Designing a minibinder against ribosomal protein bL21

The site on bL21, a large ribosomal subunit protein from the Terrabacteria group, poses a mixed chemical problem. Its strands and loops set nonpolar side chains beside charged ones, many of them lysines, so a binder must cover greasy surface without burying unpaired charge. All structures and binding effects described here were inferred by computation, not observed.

Target sequence: MFAIIETGGKQILVKEGQTIFIEKIEGQEGSTVKFDKVLLVGEKIGKPYLEKAYVEGVIQKQGKSKKIIVYRHNAKSTHKRKLGHRQPYTRVEVKKIVG

Starting binder, 80 residues: GFEDFEEIEKALEKIERRLEELLKRPQSPMAQALYAQVKDAKEIVREYSDDEDIAQVIKETAETMEEALEYLMKRIEANQ

Predicted starting complex, target first:
Amino acid sequence: MFAIIETGGKQILVKEGQTIFIEKIEGQEGSTVKFDKVLLVGEKIGKPYLEKAYVEGVIQKQGKSKKIIVYRHNAKSTHKRKLGHRQPYTRVEVKKIVG
Amino acid sequence: GFEDFEEIEKALEKIERRLEELLKRPQSPMAQALYAQVKDAKEIVREYSDDEDIAQVIKETAETMEEALEYLMKRIEANQ
């Protein structure tokens, strides 16, 4: 059974037991989080949200990408547009889909 | 399953192409969400290619997307 949640301005397809990589949310590692912006559960489609649906997960890791991309000195090799702009992320294990 | 980033990228590209074809017609929110998600996953793979933990998460995501895409295709066929 699938669900689609909205978090961090993105729509994410999830399944119970799946680990997902999302935009950072508040919470300590090991804590439970509830996603109540649910667009779809199984065959039910929200308008735009299923008001009685939610997804519960457990925060596994609060992380961030390597902040600095090391580049070699080169007259035309500048791929630093994303340097220092990588988003913090949260890794969540999906525990329960209710809806 | 997928064994490395190259295989993950190839799987994501296949999913993306299938969704692009599907989206030539009016589609459900599920198809639209999958398309946005696959594009995001491709960027994550490129930016975090040296992170084995993130690679595992994206591998699981690609597998779930493949399952969801097959489900979606079957639902569309059943409703036509």
């Amino acid at each position: 059974m699938f669900a689609i949640i909205e978090t961090g301005g993105k729509q994410i397809l999830v399944k119970e037991g799946q680990t997902i990589f999302i935009e950072k949310i508040e919470g300590q590692e090991g804590s439970t989080v509830k996603f109540d912006k649910v667009l779809l559960v199984g065959e039910k489609i929200g308008k735009p949200y299923l008001e009685k649906a939610y997804v519960e997960g457990v925060i596994q890791k609060q992380g961030k990408s390597k902040k600095i991309i090391v580049y070699r000195h080169n007259a035309k090799s500048t791929h630093k547009r994303k340097l220092g702009h990588r988003q913090p992320y949260t890794r969540v294990e999906v525990k329960k889909i209710v809806g | 399953g997928f064994e490395d980033f190259e295989e993950i990228e190839k799987a994501l590209e296949k999913i993306e192409r299938r969704l692009e074809e599907l989206l030539k017609r009016p589609q459900s929110p599920m198809a639209q969400a999958l398309y946005a998600q696959v594009k995001d996953a491709k960027e994550i793979v490129r930016e975090y290619s040296d992170d084995e933990d993130i690679a595992q998460v994206i591998k699981e995501t690609a597998e779930t997307m493949e399952e969801a895409l097959e489900y979606l295709m079957k639902r569309i066929e059943a409703n036509q």

The starting design faced the target with helices 2 and 3. Each step mutated the reference, meaning the best binder up to that point, and was compared with it.

Step 1. With D4S applied, binding was predicted to be maintained. Binder position 4 lay in helix 1, where neither aspartate nor serine made steady contact with the target. The starting design remained the reference.

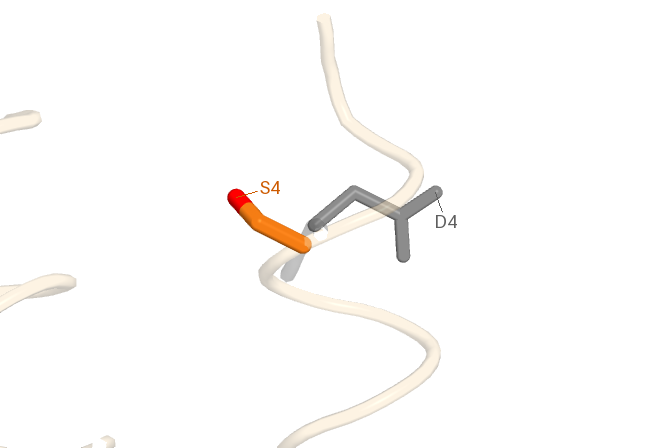
D4S is shown with the old side chain gray and the new one orange; target residues, blue in close-ups, are too distant to appear here. Dashes in these pictures mark polar contacts in a single prediction; the description keeps to bonds found in a majority of the models.

Step 2. Where P29I+Y48M was made, computed affinity was preserved. In helix 2, Ile29 exchanged the proline's contact with target Ile45 for target Ile4 and Leu39. In the loop after that helix, Met48 kept the tyrosine's contact with target Ser65 and also reached Ile68. The extra packing brought no evident benefit, and neither mutation was kept.

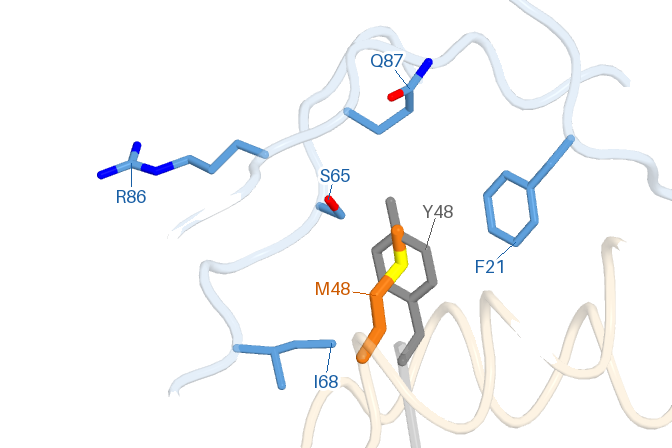
Y48M is shown with target Ser65, Ile68 and their neighbors.

Step 3. For I44M+E47A+Y48N, the model expected binding to rise. Met44 lay against target Phe21, as isoleucine had. Glu47 had only grazed target Arg86, whereas Ala47 rested on target Lys66. Asn48 left target Ser65 to lie along Lys66 and hydrogen-bond to its backbone, and binder Asp50 gained a salt bridge to the same lysine. This new grip on the target loop region plausibly explained the gain, although no mutation was isolated. The variant became the reference.

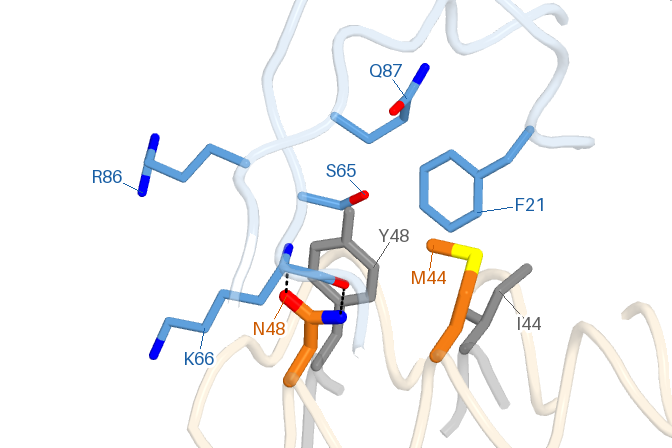
Y48N and I44M are shown with target Phe21, Ser65, Lys66 and nearby residues.

Step 4. The A33V change was predicted to help binding. In helix 2, alanine had reached only target Ile4 in the reference, while valine also met Gln11 and Ile12. Its additional methyl groups probably filled spare room against these strands. Elsewhere, binder Met30 gained contact with target Leu40, and binder Ala47 lost target Lys66. Val33 was carried forward.

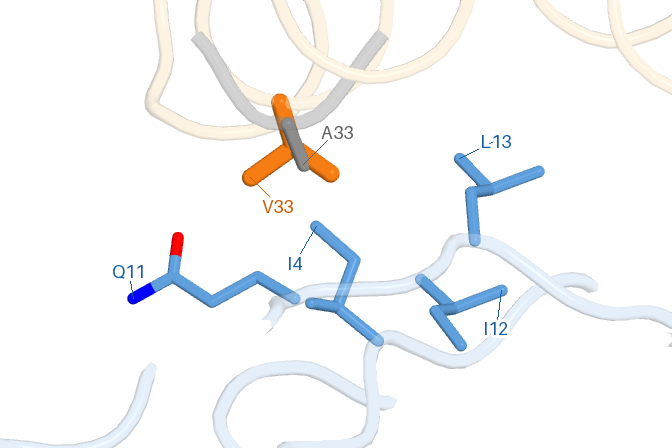
A33V is shown with target Ile4, Gln11, Ile12 and Leu13.

Step 5. With E16Y+L34M+D53E+T61S, the binder appeared in the model to bind more tightly. In helix 3, Glu53 kept the aspartate's salt bridges to target Lys61 and Arg91, and its longer chain also lay against Lys61. Met34 covered target Leu13 as leucine had, Ser61 only brushed the target, like the threonine before it, and position 16 stayed out of contact. Glu53 offered a possible explanation, but its share was unresolved. All four mutations entered the reference.

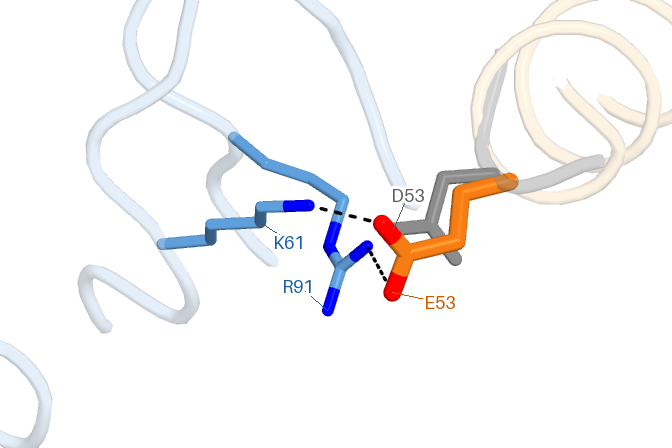
D53E is shown with target Lys61 and Arg91.

Step 6. Modeling suggested that, upon D50A+E53K+V57F+E67V, the binder lost much of its affinity. Ala50 and Val67 gave up salt bridges to target Lys66 and Lys15, respectively. Lys53 replaced the bridges to target Lys61 and Arg91 with a positive charge close to Lys61. Phe57 lost the valine's contact with target Ile20. Stripping acids from a basic surface while adding repulsion was a likely cause, and the set was discarded.

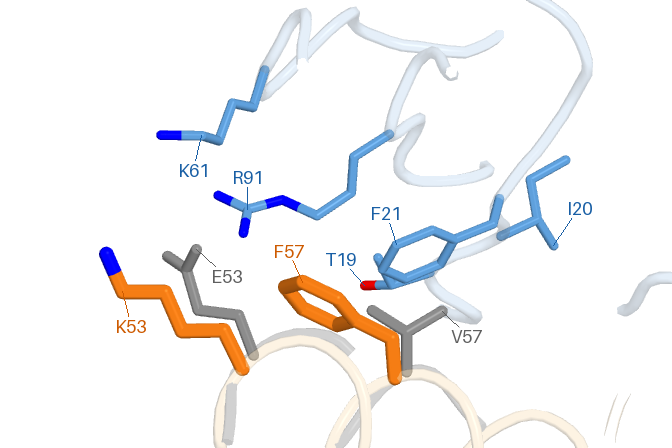
V57F and E53K are shown with target Thr19, Ile20, Phe21, Lys61 and Arg91.

Step 7. With A68K+R75G applied, binding was predicted to be reduced. Lys68 added target Leu13 to the alanine's contact with Phe2, bringing a charged residue onto nonpolar surface. Gly75 lost the arginine's salt bridge to target Glu43, and binder Tyr71 lost its hydrogen bond to that residue. Either the lysine's placement or glycine's poor support of helix 3 could have contributed. The reference stood.

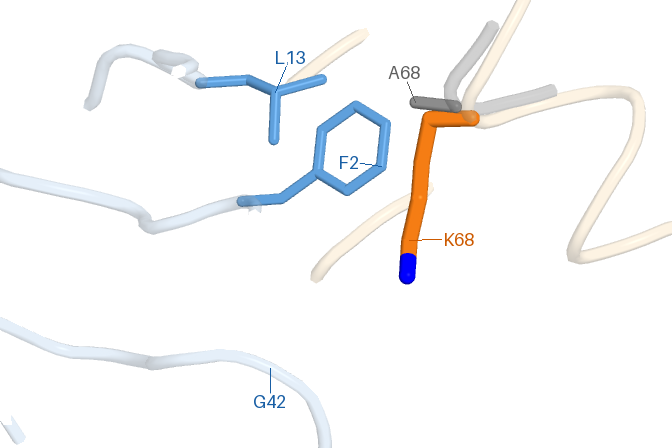
A68K is shown with target Phe2, Leu13 and Gly42.

Step 8. Where S49R was made, modeled affinity was preserved. Neither side chain at this binder loop position engaged the target steadily. A new hydrogen bond from binder Glu53 to target Tyr89 made no evident difference, and Ser49 stayed.

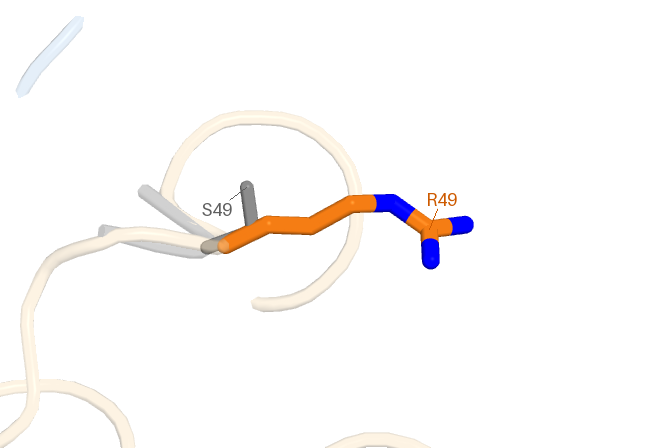
S49R is shown with no target residue near enough to draw.

Step 9. For P29G+R75F, the model expected binding to hold. Gly29 lost the proline's contact with target Ile45, and Phe75 lost the salt bridge to target Glu43. Both interactions therefore seemed dispensable, which made that bridge alone an unlikely explanation for step 7. Neither mutation was adopted.

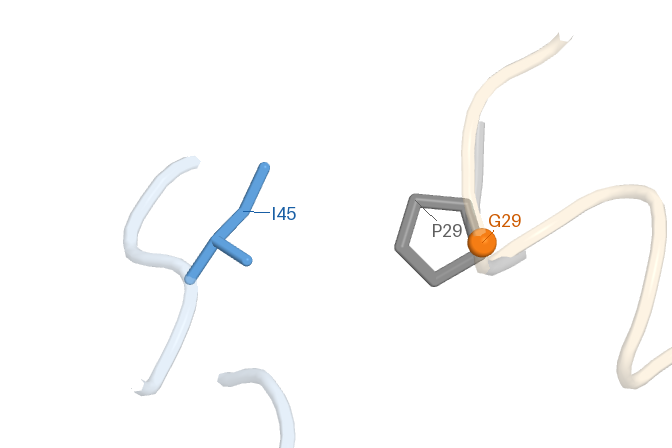
P29G is shown with target Ile45.

Step 10. The V33P+N48D+E60S change was predicted to hurt binding severely. Pro33 lost the valine's contact with target Ile12, and, lacking an amide hydrogen, may have strained helix 2. Asp48 kept the hydrogen bond to the backbone of target Lys66, but the short Ser60 lost the glutamate's bond to the backbone of target Thr19. Binder Tyr71 also left target Phe2. The damage could not be apportioned, and the variant was dropped.

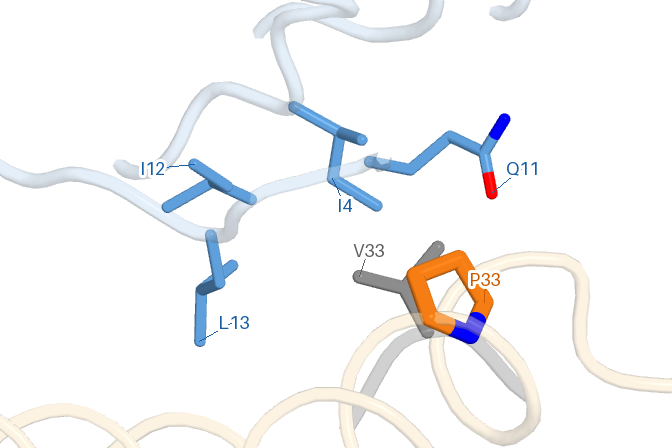
V33P is shown with target Ile4, Gln11, Ile12 and Leu13.

Step 11. With M34W+M44S+Y71H+R75Y, the modeled binder appeared to bind far less tightly. Trp34 still covered target Leu13, but Ser44 lost the methionine's contact, by then with target Ser65. His71 gave up both the tyrosine's packing against target Phe2 and its hydrogen bond to Glu43, while Tyr75 lost the salt bridge there. Binder Met30 also left target Phe2, so uncovering this aromatic ring may have been costly. The reference was unchanged.

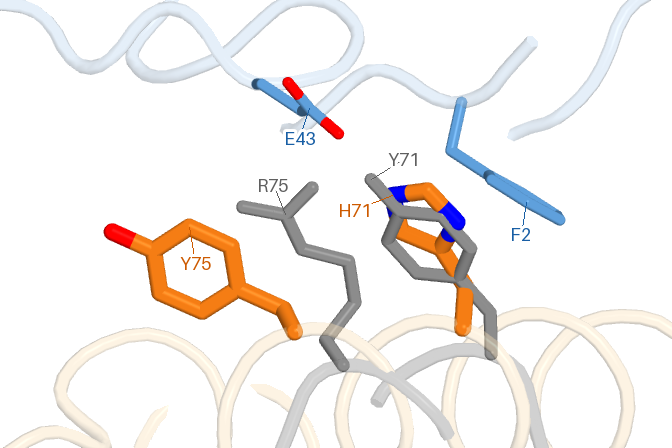
Y71H and R75Y are shown with target Phe2 and Glu43.

Step 12. Modeling suggested that, upon E43K+V57I+E60R, the binder lost affinity. Binder position 43 made no steady contact before or after. Ile57, like Phe57 earlier, lost target Ile20, and Arg60 lost the hydrogen bond to the backbone of target Thr19. Turning two acids into bases may also have suited this lysine-rich target poorly. None was kept.

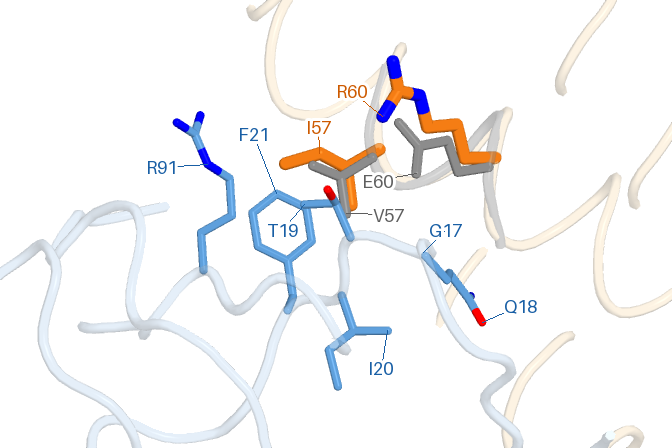
V57I and E60R are shown with target Thr19, Ile20, Phe21, Arg91 and their neighbors.

Step 13. With P29Y+V33Q+D40W applied, predicted binding was reduced. Tyr29 kept target Ile45 and added Leu39, but the polar Gln33 lost target Ile12. Trp40 lay against target Lys10 in place of the aspartate's salt bridge. The added aromatic contacts apparently failed to offset these losses, and the reference stood.

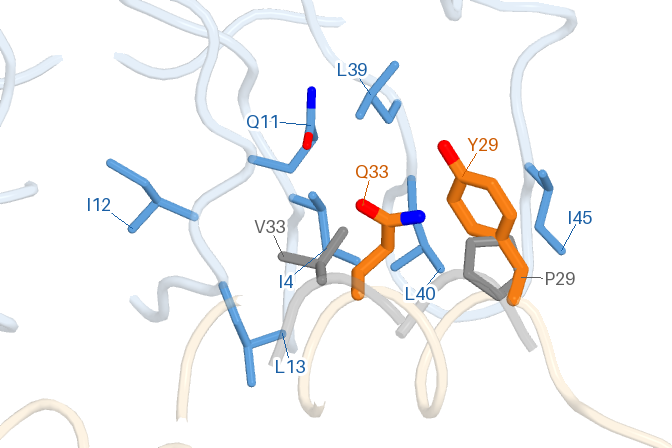
V33Q and P29Y are shown with target Ile4, Ile12, Leu39, Ile45 and nearby residues.

Step 14. Where E43S+E60Q+E67Q was made, computed affinity was preserved. Binder Ser43 only grazed target Ile68. Gln60 retained the hydrogen bond to the backbone of target Thr19, while Gln67 stayed on target Phe2 and replaced the salt bridge to Lys15 with a hydrogen bond. Amides of the same length thus seemed adequate substitutes for these acids, but they were not adopted.

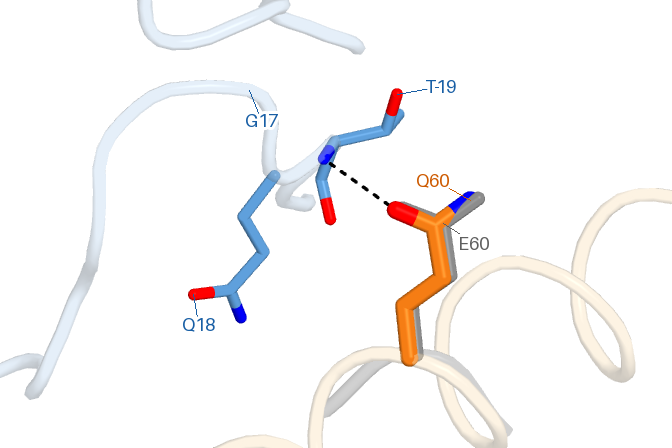
E60Q is shown with target Gly17, Gln18 and Thr19.

Step 15. For V33Y+M34R+E43T+R75K, the model expected binding to fall sharply. The bulky Tyr33 shifted from target Gln11 and Ile12 toward Leu39. Arg34 abandoned target Leu13, as did binder Met30. Thr43 made only glancing contact, and Lys75 kept the salt bridge to target Glu43. Disrupted nonpolar packing along helix 2 was the likeliest cause, and the set was discarded.

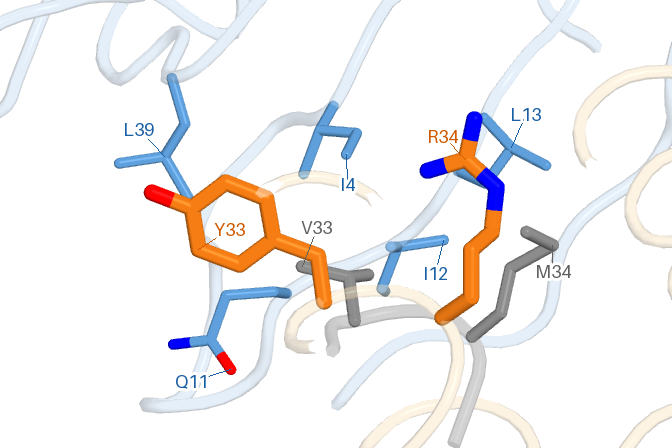
V33Y and M34R are shown with target Ile4, Gln11, Ile12, Leu13 and Leu39.

Step 16. The D50N+R75M change was predicted to be neutral for binding. Asn50 and Met75 lost the salt bridges to target Lys66 and Glu43, respectively. Neither bridge seemed essential, suggesting that the loss in step 6 involved more than Ala50. The reference stayed the same.

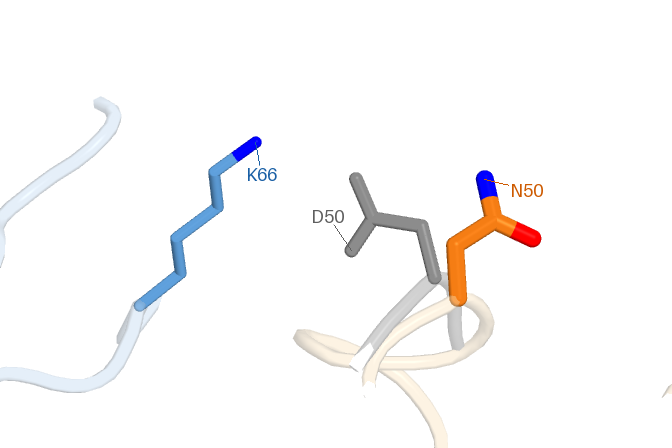
D50N is shown with target Lys66.

Step 17. With P29L+A36P, the binder appeared in the model to bind more tightly. Leu29 left the proline's partner, target Ile45, for the nonpolar cluster of Ile4, Leu39 and Leu40. Position 36 made no steady contact as alanine or proline, and binder Ala47 gained target Lys67. Leucine's fit was a plausible cause, but Ile29 had reached part of this cluster without benefit in step 2, and Pro36 may have acted through helix shape. Both mutations entered the reference.

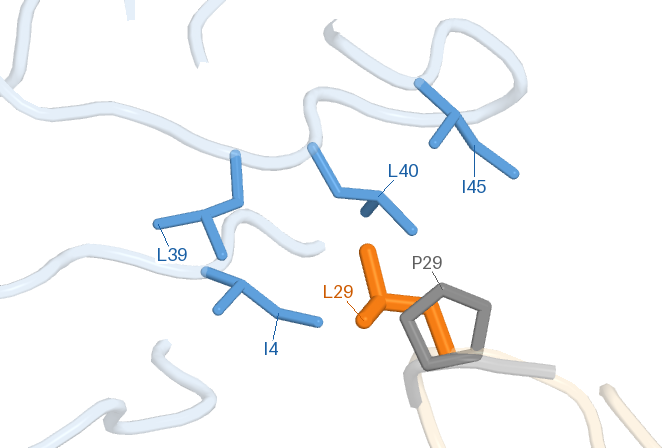
P29L is shown with target Ile4, Leu39, Leu40 and Ile45.

Step 18. Modeling suggested that, upon E60Q+E70Q, the binder retained its affinity. Gln60 again preserved the hydrogen bond to the backbone of target Thr19, implying that the charge was unnecessary. Position 70 stayed out of contact, and neither mutation was kept.

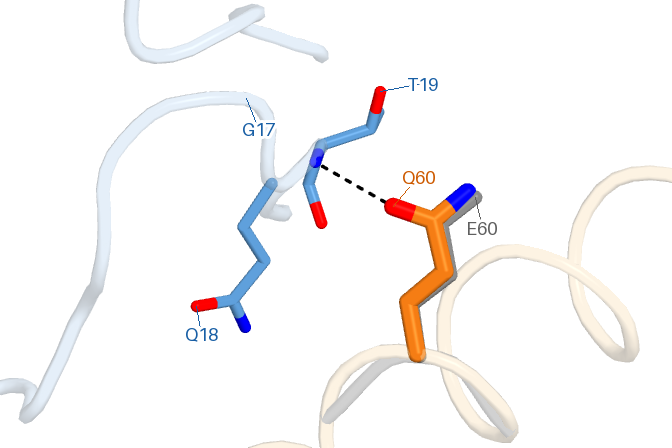
E60Q is shown beside target Gly17, Gln18 and Thr19.

The best design was that of step 17, which was predicted to bind far better than the starting binder, with a confidently modeled interface. It carried E16Y+P29L+A33V+L34M+A36P+I44M+E47A+Y48N+D53E+T61S.

Final binder sequence: GFEDFEEIEKALEKIYRRLEELLKRPQSLMAQVMYPQVKDAKEMVRANSDDEEIAQVIKESAETMEEALEYLMKRIEANQ

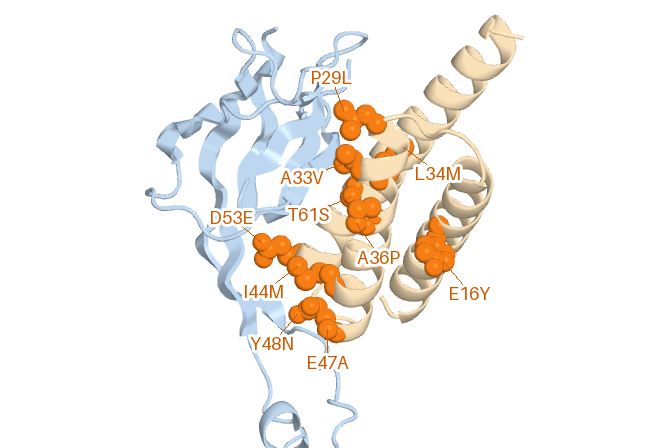
The final complex is shown with the target pale blue, the binder pale orange and side chains that differ from the start as orange spheres.

The predictions favored nonpolar cover of target Phe2, Ile4, Ile12, Leu13, Leu39 and Leu40, supplied by binder Leu29, Met30, Val33, Met34, Ala68 and Tyr71. The small, branched Val33 had the clearest support, having been tested alone. Binder Met44, Ile54 and Val57 covered target Phe21, and only valine among the residues tried at 57 also reached Ile20.

Among polar contacts, the favored designs placed acids at binder positions 53, facing target Lys61 and Arg91, and 40, facing Lys10. They also bonded to the target backbone through binder Gln37 at Leu13, Asn48 at Lys66, and glutamate or glutamine 60 at Thr19. The salt bridges from binder positions 50, 67 and 75 appeared negotiable.

On the evidence of combined mutations, the predictions argued against positive charge at binder positions 34, 53, 60 and 68, against proline, glutamine or tyrosine at 33, and against shrinking Met44 or Tyr71.